Designing a minibinder against a Micromonospora echinospora DNA-binding protein

The target is a DNA-binding protein from Micromonospora echinospora.

Target sequence: MTDTSSAFTPPHPGAERARRDHAALFRVTERHADTEERRRRHGNAYVPEPYEAVSLVLALAVGAAELTPGEEPVDHADLMAALTLVPRVRADVDTLEAGLLSLARDRGMTWQEIAFGLGLGSAQAARQRFERVSGRTTPAAD

Starting binder sequence: STRRRIKQAVVYYFLRRILYRTMFGEYFRYLDEHGGEPTEEVRQMFINKELEYQEEIRRYALTLD

Predicted complex (target, then binder):
Amino acid sequence: MTDTSSAFTPPHPGAERARRDHAALFRVTERHADTEERRRRHGNAYVPEPYEAVSLVLALAVGAAELTPGEEPVDHADLMAALTLVPRVRADVDTLEAGLLSLARDRGMTWQEIAFGLGLGSAQAARQRFERVSGRTTPAAD
Amino acid sequence: STRRRIKQAVVYYFLRRILYRTMFGEYFRYLDEHGGEPTEEVRQMFINKELEYQEEIRRYALTLD
Repeated sequence: MTDTSSAFTPPHPGAERARRDHAALFRVTERHADTEERRRRHGNAYVPEPYEAVSLVLALAVGAAELTPGEEPVDHADLMAALTLVPRVRADVDTLEAGLLSLARDRGMTWQEIAFGLGLGSAQAARQRFERVSGRTTPAAD
Repeated sequence: STRRRIKQAVVYYFLRRILYRTMFGEYFRYLDEHGGEPTEEVRQMFINKELEYQEEIRRYALTLD
């Protein structure tokens, strides 16, 4: 039986980005977070999520975290992996912010209160911030 | 609606966190059972599995109201 539909399926635009994100996370995890001892450097026993991987690579590169015995220093490809994940981290923060702002509005928080919480100068600025961040927030982009 | 889309994105975010942890747990167990040395073939096999699961999670999130 021939599977001709697989041969003619174009790649999703987001699929290439997702593959690079996973490959980047694999590299950082295998080189710097493959044991519980190493994972404790980012504060929990779990494998690093994108933010934690970016933070760990930077911390090891500048000496804010210590290399363990047998661990190789941060190299060019580790830096590339961290850079690959930065847009993922930014999108994740946008998602959390949009979620918090939506929840705050649902719970009756005013735009003036939201502005104070976000450090913005006005209710209008807070409303505009929500519109911008929510406009960037969609599962379809991944 | 904007509220619906944000909820979908937030649920998708948290499900992705679970997926990361599940995939690496399976991967490290596989390596332990097979001598502990990663190969590019095995790495790509697990990356492909994670991409498939991530797509399923994305589709699920898009069904939420």

All structures and outcomes here are model predictions, and none has been checked by experiment.

1. In the binder's second helix, N48 hydrogen-bonds to target R19, while E50 lies against target H22 and hydrogen-bonds to it. N48D with E50A: keep or toss, as far as binding goes?

Prediction: Keep; modelled binding improves. D48 forms a salt bridge with target R19, and A50 still touches H22 without the hydrogen bond. Binder I47 also reaches R19. Pairing a carboxylate with the arginine is a plausible benefit, though either swap could be responsible. This variant becomes the incumbent, the best design so far and the base for further swaps.

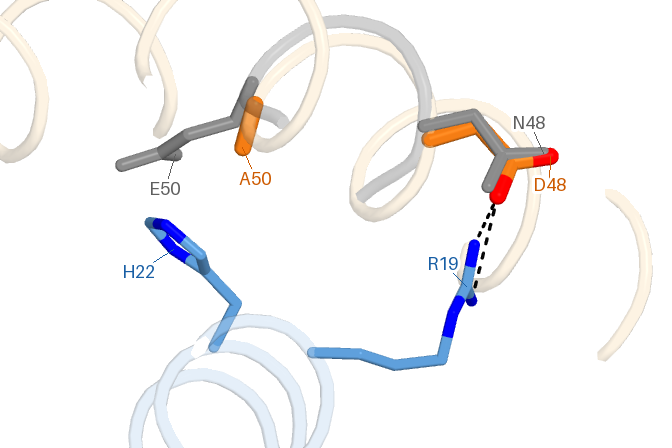
N48D and E50A beside target R19 and H22, with old side chains gray, new ones orange and target residues blue. Only one of the repeated predictions is pictured each time, with dashes for its possible hydrogen bonds; only those that persist from model to model count as bonds in the text.

2. Binder I6, in the first helix, nestles against target A98, S102 and F130. I47, in the second, meets target R19, A23 and F26. Does binding survive I6Y and I47V intact?

Prediction: No, it is computed to weaken greatly, and the incumbent stays. Y6 keeps its neighbours and hydrogen-bonds to target S134, but binder R5 loses its bond to the S134 backbone, and binder Q8 and A9 lose target P139 and T138, respectively. V47 no longer reaches A23. The bulky ring may displace the first helix, although the shorter valine could also contribute.

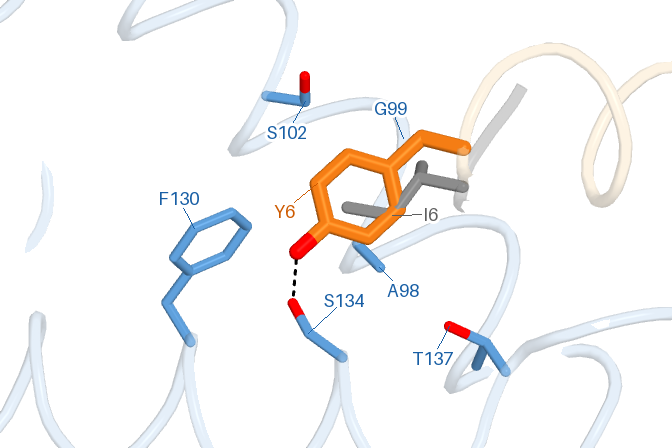
I6Y among target A98, G99, S102, F130, S134 and T137.

3. Binder Y53, in the second helix, has no lasting contact with the target. Is Y53E expected to enhance or reduce affinity?

Prediction: It is expected to reduce affinity, so the swap is dropped. E53 makes no lasting contact either, leaving the result unexplained by the interface.

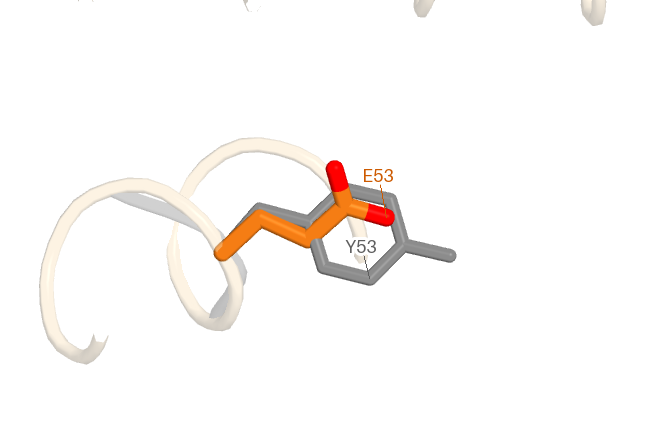
Y53E, with no target residue near enough to draw.

4. Binder A50 rests against target H22. Does A50L hurt binding?

Prediction: Yes, it hurts predicted binding badly, and alanine stays. The variant cannot be placed on the target with confidence, so its contacts are unknown. Since the starting glutamate fits here, length alone is an unlikely cause; leucine's branched shape may be hard to accommodate beside H22.

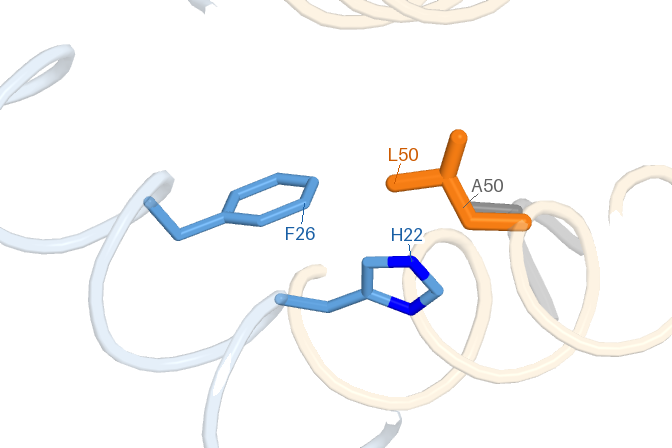
A50L with target H22 and F26.

5. In the binder's first helix, A9 sits against target T137, T138 and P139, and R21 leans on target Y46. Do A9N and R21M reduce affinity for the target?

Prediction: Yes, computed affinity falls sharply, and neither swap is kept. N9 leaves the target loop and only grazes T95. M21 shifts to target V47, while binder F24 loses V47 and binder R17 loses its packing against target E49. The loop may need a small residue at position 9, but removing a positive charge near E49 could matter too.

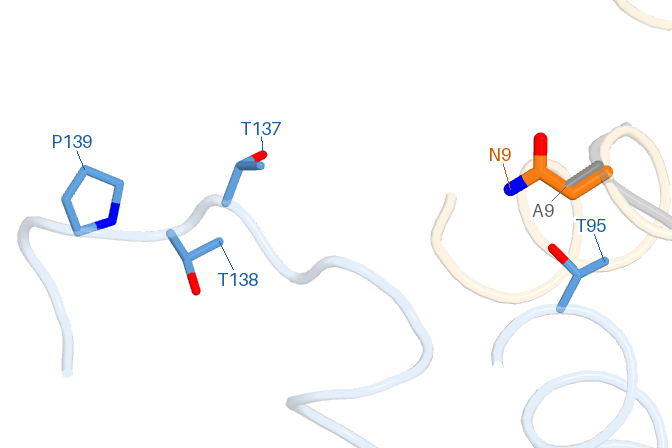
A9N with target T95, T137, T138 and P139.

6. Binder R5 hydrogen-bonds to the backbone of target S134 and T137 and touches T138. Further along the first helix, Y13 contacts target D92 and L96. In the second, R43 lies on target F26 and forms a salt bridge with E30. Would you expect R5F, Y13E and R43K to destabilise the complex?

Prediction: Yes, the complex is likely much less stable, and the incumbent stands. No reliable binding arrangement emerges. Phenylalanine cannot supply arginine's side-chain hydrogen bonds, and E13 would put a negative charge near target D92. Both are plausible costs, but the swaps cannot be judged separately.

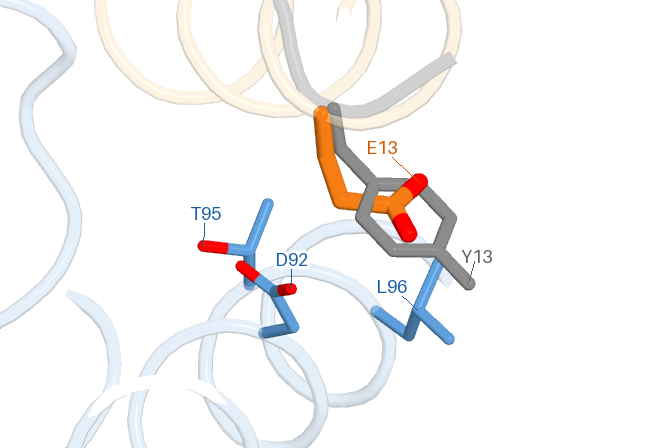
Y13E with target D92, T95 and L96.

7. Binder Y20, in the first helix, spans target H22, L25, E49 and P50. In the second, E55 hydrogen-bonds to target H12 and L62 touches target P139. Y20M, E55Q and L62R: keep or toss?

Prediction: Toss; modelled binding is far worse. M20 retains only H22, Q55 has no persistent partner, and R62 merely brushes target P139 and A140. All three sites lose contact. One likely cost is the tyrosine ring, broad enough to bridge a target helix and loop.

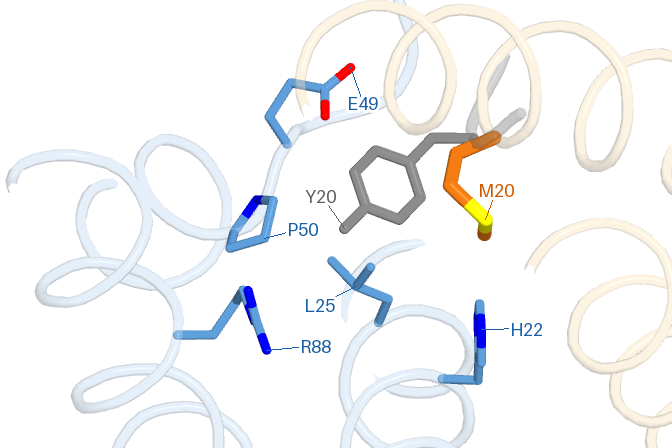
Y20M with target H22, L25, E49, P50 and R88.

8. Binder F24, in the first helix, presses against target L25, F26, T29 and V47. Does binding survive F24L intact?

Prediction: Yes, and it is predicted to improve, so L24 joins the incumbent. Leucine gives up L25 but keeps the other partners, and binder F28 gains target E30 and V47. A smaller hydrophobic side chain may let this end of the helix settle more comfortably onto the largely nonpolar patch.

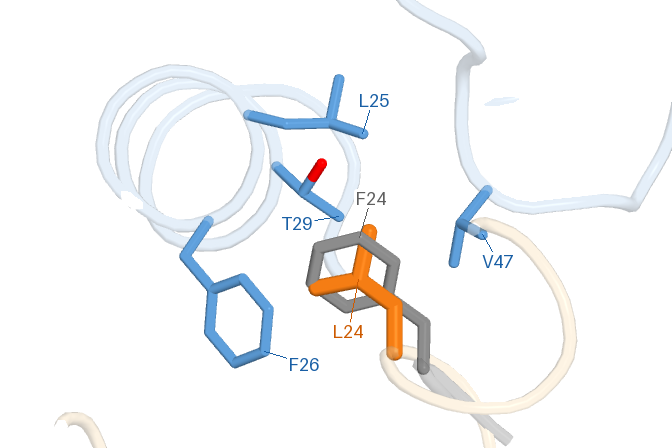
F24L with target L25, F26, T29 and V47.

9. Binder Y12, in the first helix, touches target P139. In the second, R43 pairs with target E30, and L51 meets target A18 and R19. Are Y12L, R43W and L51W together expected to enhance or reduce affinity?

Prediction: They are expected to reduce it and are set aside. L12 contacts target D142, W43 trades the salt bridge for target A23 and F26, and W51 lies against target A15 and R19. Binder Y27 also stops packing against E30. The new nonpolar contacts may not repay the losses around that glutamate, though no swap is isolated.

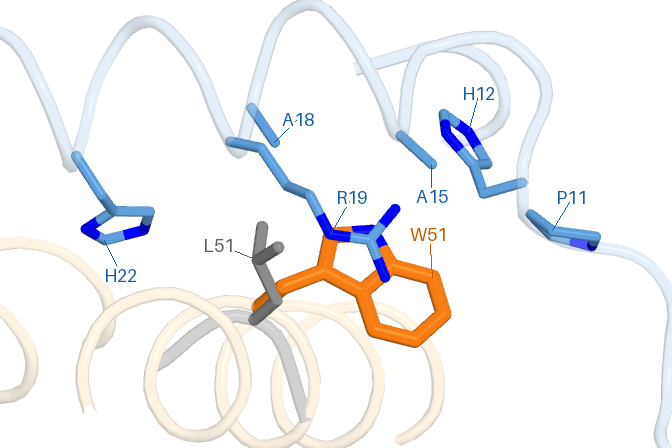
L51W with target P11, H12, A15, A18, R19 and H22.

10. Binder R59, in the second helix, has no regular partner on the target. Does R59E hurt binding?

Prediction: No, computed binding is essentially unchanged. E59 also stays out of contact, which probably explains why reversing the charge is tolerated. The incumbent retains R59.

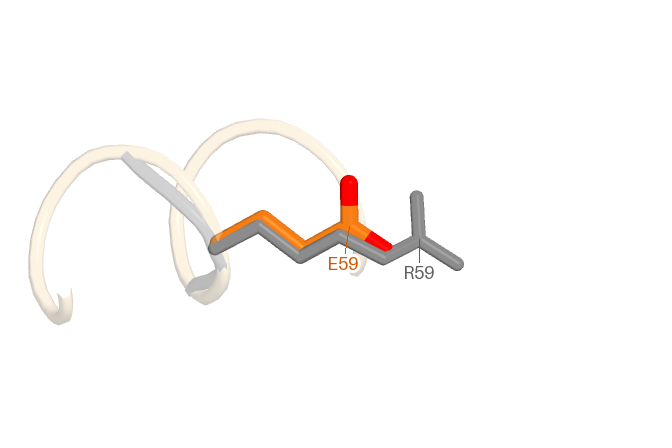
R59E, with no target residue close enough to show.

11. Binder M23, in the first helix, and E52, in the second, make no sustained target contact, while E55 now only skims target H12. Do M23I, E52I and E55D reduce affinity?

Prediction: No, they raise predicted affinity, and all three enter the incumbent. I23 reaches target F26, I52 remains out of contact, and D55 still skims H12. Binder R43 regains F26, binder I47 gains target H22, and binder R16 forms a salt bridge with target D142. Fuller burial of the F26 ring is a reasonable explanation, although the gain belongs to the set.

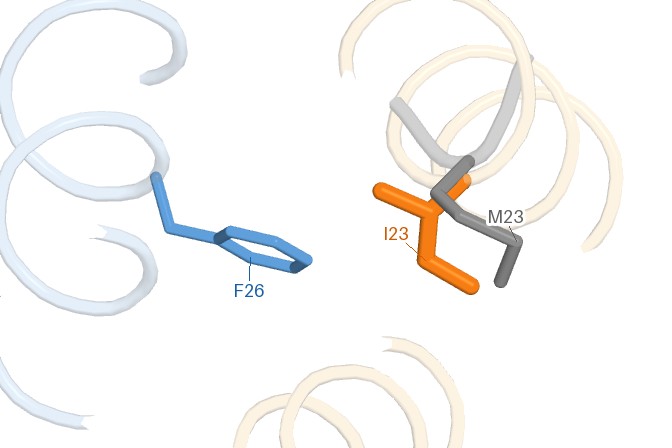
M23I beside target F26.

12. Binder Q8, in the first helix, lies against target P139. Would you expect Q8N to destabilise the complex?

Prediction: No, stability likely stays about the same, and the incumbent keeps Q8. The shorter asparagine hardly reaches P139, suggesting that close contact from this position adds little.

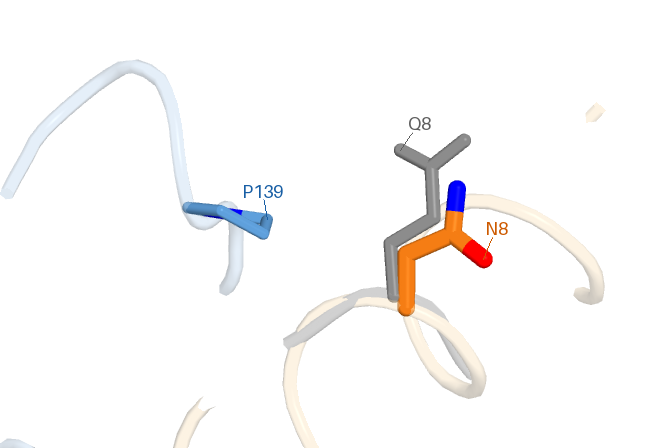
Q8N beside target P139.

13. In the binder's first helix, Y12 touches target P139 and D142 and hydrogen-bonds to the latter. R17 forms a salt bridge with target E49, and I23 meets target F26. Y12R, R17H and I23F: keep or toss?

Prediction: Toss; binding is predicted to worsen. R12 gains a salt bridge with D142 and a hydrogen bond to the target's T138 backbone. H17 still touches E49 but exchanges the salt bridge for a hydrogen bond to target D92, and F23 loses F26. The losses at positions 17 and 23 may outweigh the new bonds.

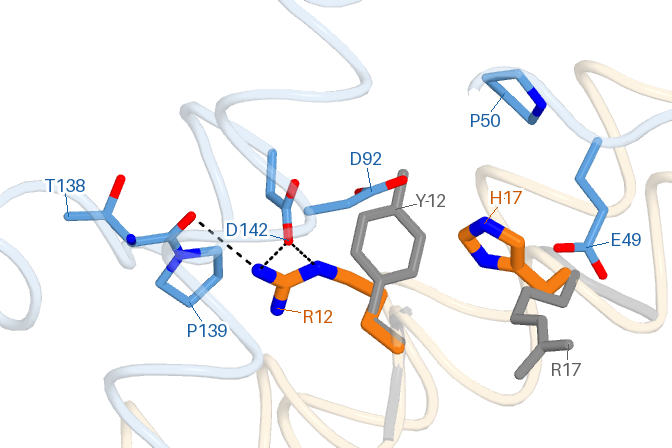
Y12R and R17H with target E49, P50, D92, T138, P139 and D142.

14. Binder I6 fits against target A98, S102, F130 and S134. F28, at the other end of the first helix, covers target T29, E30, D34 and V47, and R43 engages target F26 and E30. Does binding survive I6S, F28A and R43M intact?

Prediction: No, modelled binding weakens severely, and the incumbent holds. S6 is left with a hydrogen bond to the A98 backbone. A28 only grazes target T29, R39 and V47, and M43 scarcely meets E30. Stripping packing from both ends of the helix while removing a salt bridge probably accounts for the drop.

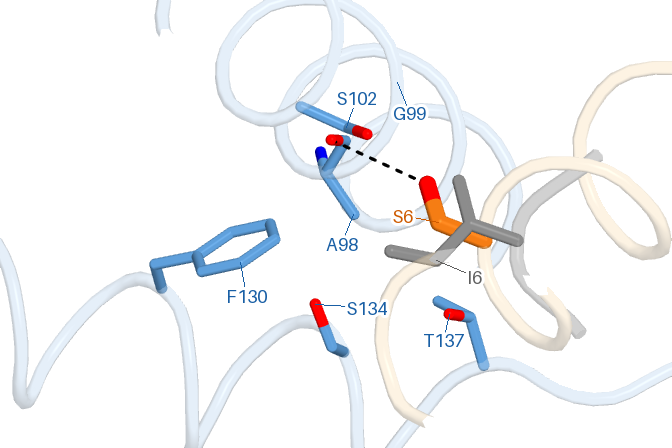
I6S among target A98, G99, S102, F130, S134 and T137.

15. Binder Y12 rests on target P139 and D142, with a hydrogen bond to D142. Is Y12F expected to enhance or reduce affinity?

Prediction: It is expected to enhance affinity, and F12 passes into the incumbent. The ring still touches D142 but loses P139 and the hydrogen bond, and binder R16 loses its D142 salt bridge. Meanwhile binder R58 bonds to the D142 backbone, and binder R5 adds packing against target T137 and P139. Removing the hydroxyl may let the target's tail find a better overall fit.

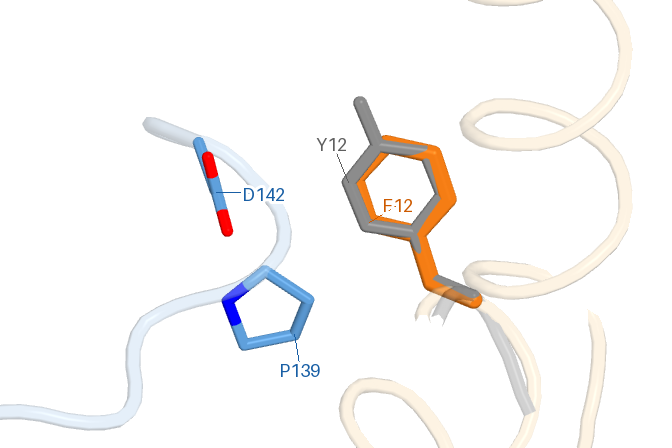
Y12F with target P139 and D142.

16. Binder I6 contacts target A98, S102, F130 and S134, while F46, in the second helix, lies against target F26. Do I6Q and F46L hurt binding?

Prediction: Yes, computed binding suffers greatly, and both are discarded. Q6 keeps A98 and S102 but loses F130 and S134, whereas L46 still meets F26. Together with the tyrosine and serine variants, this suggests that position 6 suits a compact hydrophobic residue, though each of those swaps comes with others.

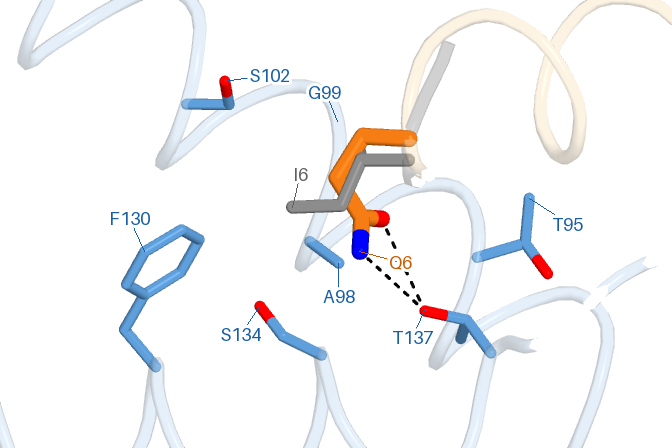
I6Q among target T95, A98, G99, S102, F130, S134 and T137.

17. Binder R5 bonds to the backbone of target S134 and T137 and lies along T137 to P139. Y20 contacts target H22, L25, E49 and P50, and F28 covers target T29, E30, D34 and V47. Do R5S, Y20W and F28L reduce affinity?

Prediction: Yes, predicted affinity falls, and the incumbent is unchanged. S5 only brushes T137 and P139, W20 loses H22, and L28 loses E30. Serine is probably too short to reproduce arginine's backbone bonds, but the other swaps may share the cost.

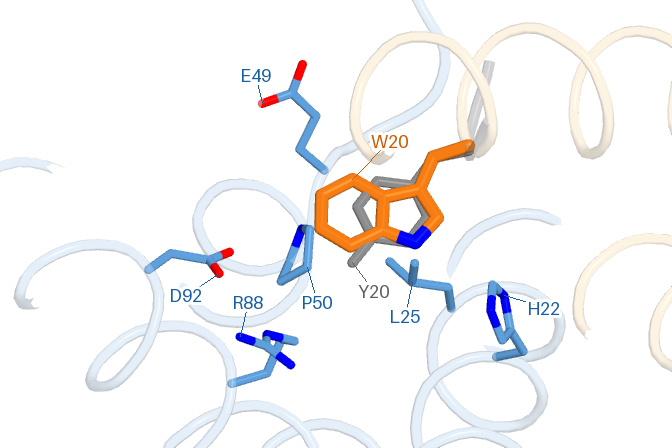
Y20W with target H22, L25, E49, P50, R88 and D92.

18. Binder I23 touches target F26, and L24 touches target F26 and V47. In the second helix, R58 hydrogen-bonds to target H12 and the D142 backbone. Would you expect I23P, L24A and R58F to destabilise the complex?

Prediction: Yes, the complex is likely strongly destabilised, so none is adopted. P23 hardly meets F26, A24 keeps both partners, and F58 exchanges its hydrogen bonds for contact with target P139 and A140. Binder R5 also loses its hold on target T137. Proline lacks a backbone amide hydrogen and may distort the first helix, adding to the cost of the lost bonds.

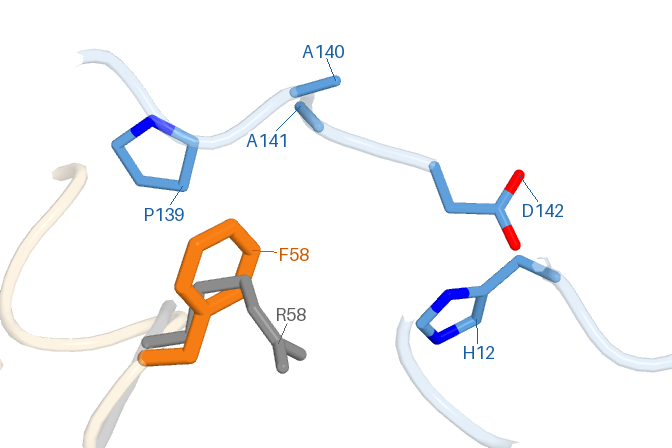
R58F with target H12, P139, A140, A141 and D142.

The best design overall is variant 15, which carries Y12F, M23I, F24L, N48D, E50A, E52I and E55D. It is predicted to bind far better than the starting design, and its interface is modelled with confidence.

Final binder sequence: STRRRIKQAVVFYFLRRILYRTILGEYFRYLDEHGGEPTEEVRQMFIDKALIYQDEIRRYALTLD

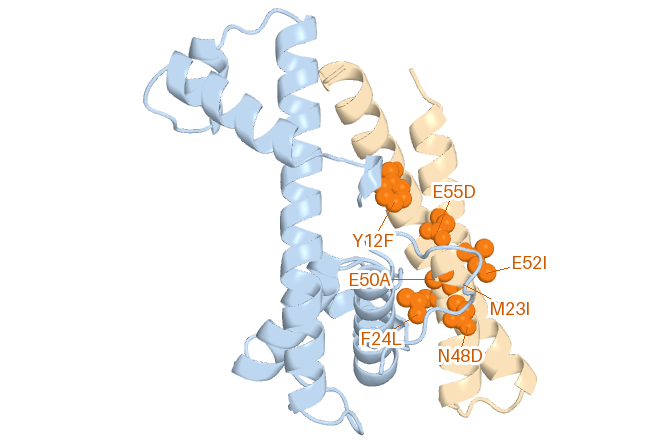
The whole final complex, with the target pale blue, the binder pale orange and side chains that differ from the start as orange spheres.

Against this target, the predictions favor hydrophobic side chains sized to their sites. Binder I6 fits beside target A98 and F130, while binder I23, L24, Y27, F46 and I47 surround target F26. The rings of binder Y13, Y20 and F28 cover the patches around target L96, P50 and T29, respectively. Single swaps give the clearest preferences: leucine over phenylalanine at 24, phenylalanine over tyrosine at 12, and alanine over leucine at 50.

Around that packing, the favored design matches charges, pairing binder R3 with target D106, R16 with D92, R17 and R21 with E49, R43 with E30, and D48 with R19. Long hydrogen-bond donors at binder positions 5 and 58 hold the backbone of the target's tail. Support for these pairings comes from modelled contacts and combined swaps, so their individual worth is uncertain.

With the same caution about combined swaps, the predictions argue against polar or bulky residues at binder position 6, enlarging A9, an acid at 13, replacing Y20, shrinking F28, proline within the first helix, and giving up the arginines at 5, 17, 43 and 58. Q8N and R59E appear tolerated, but lying outside the interface does not make a position free to change, since tyrosine is favored over glutamate at 53.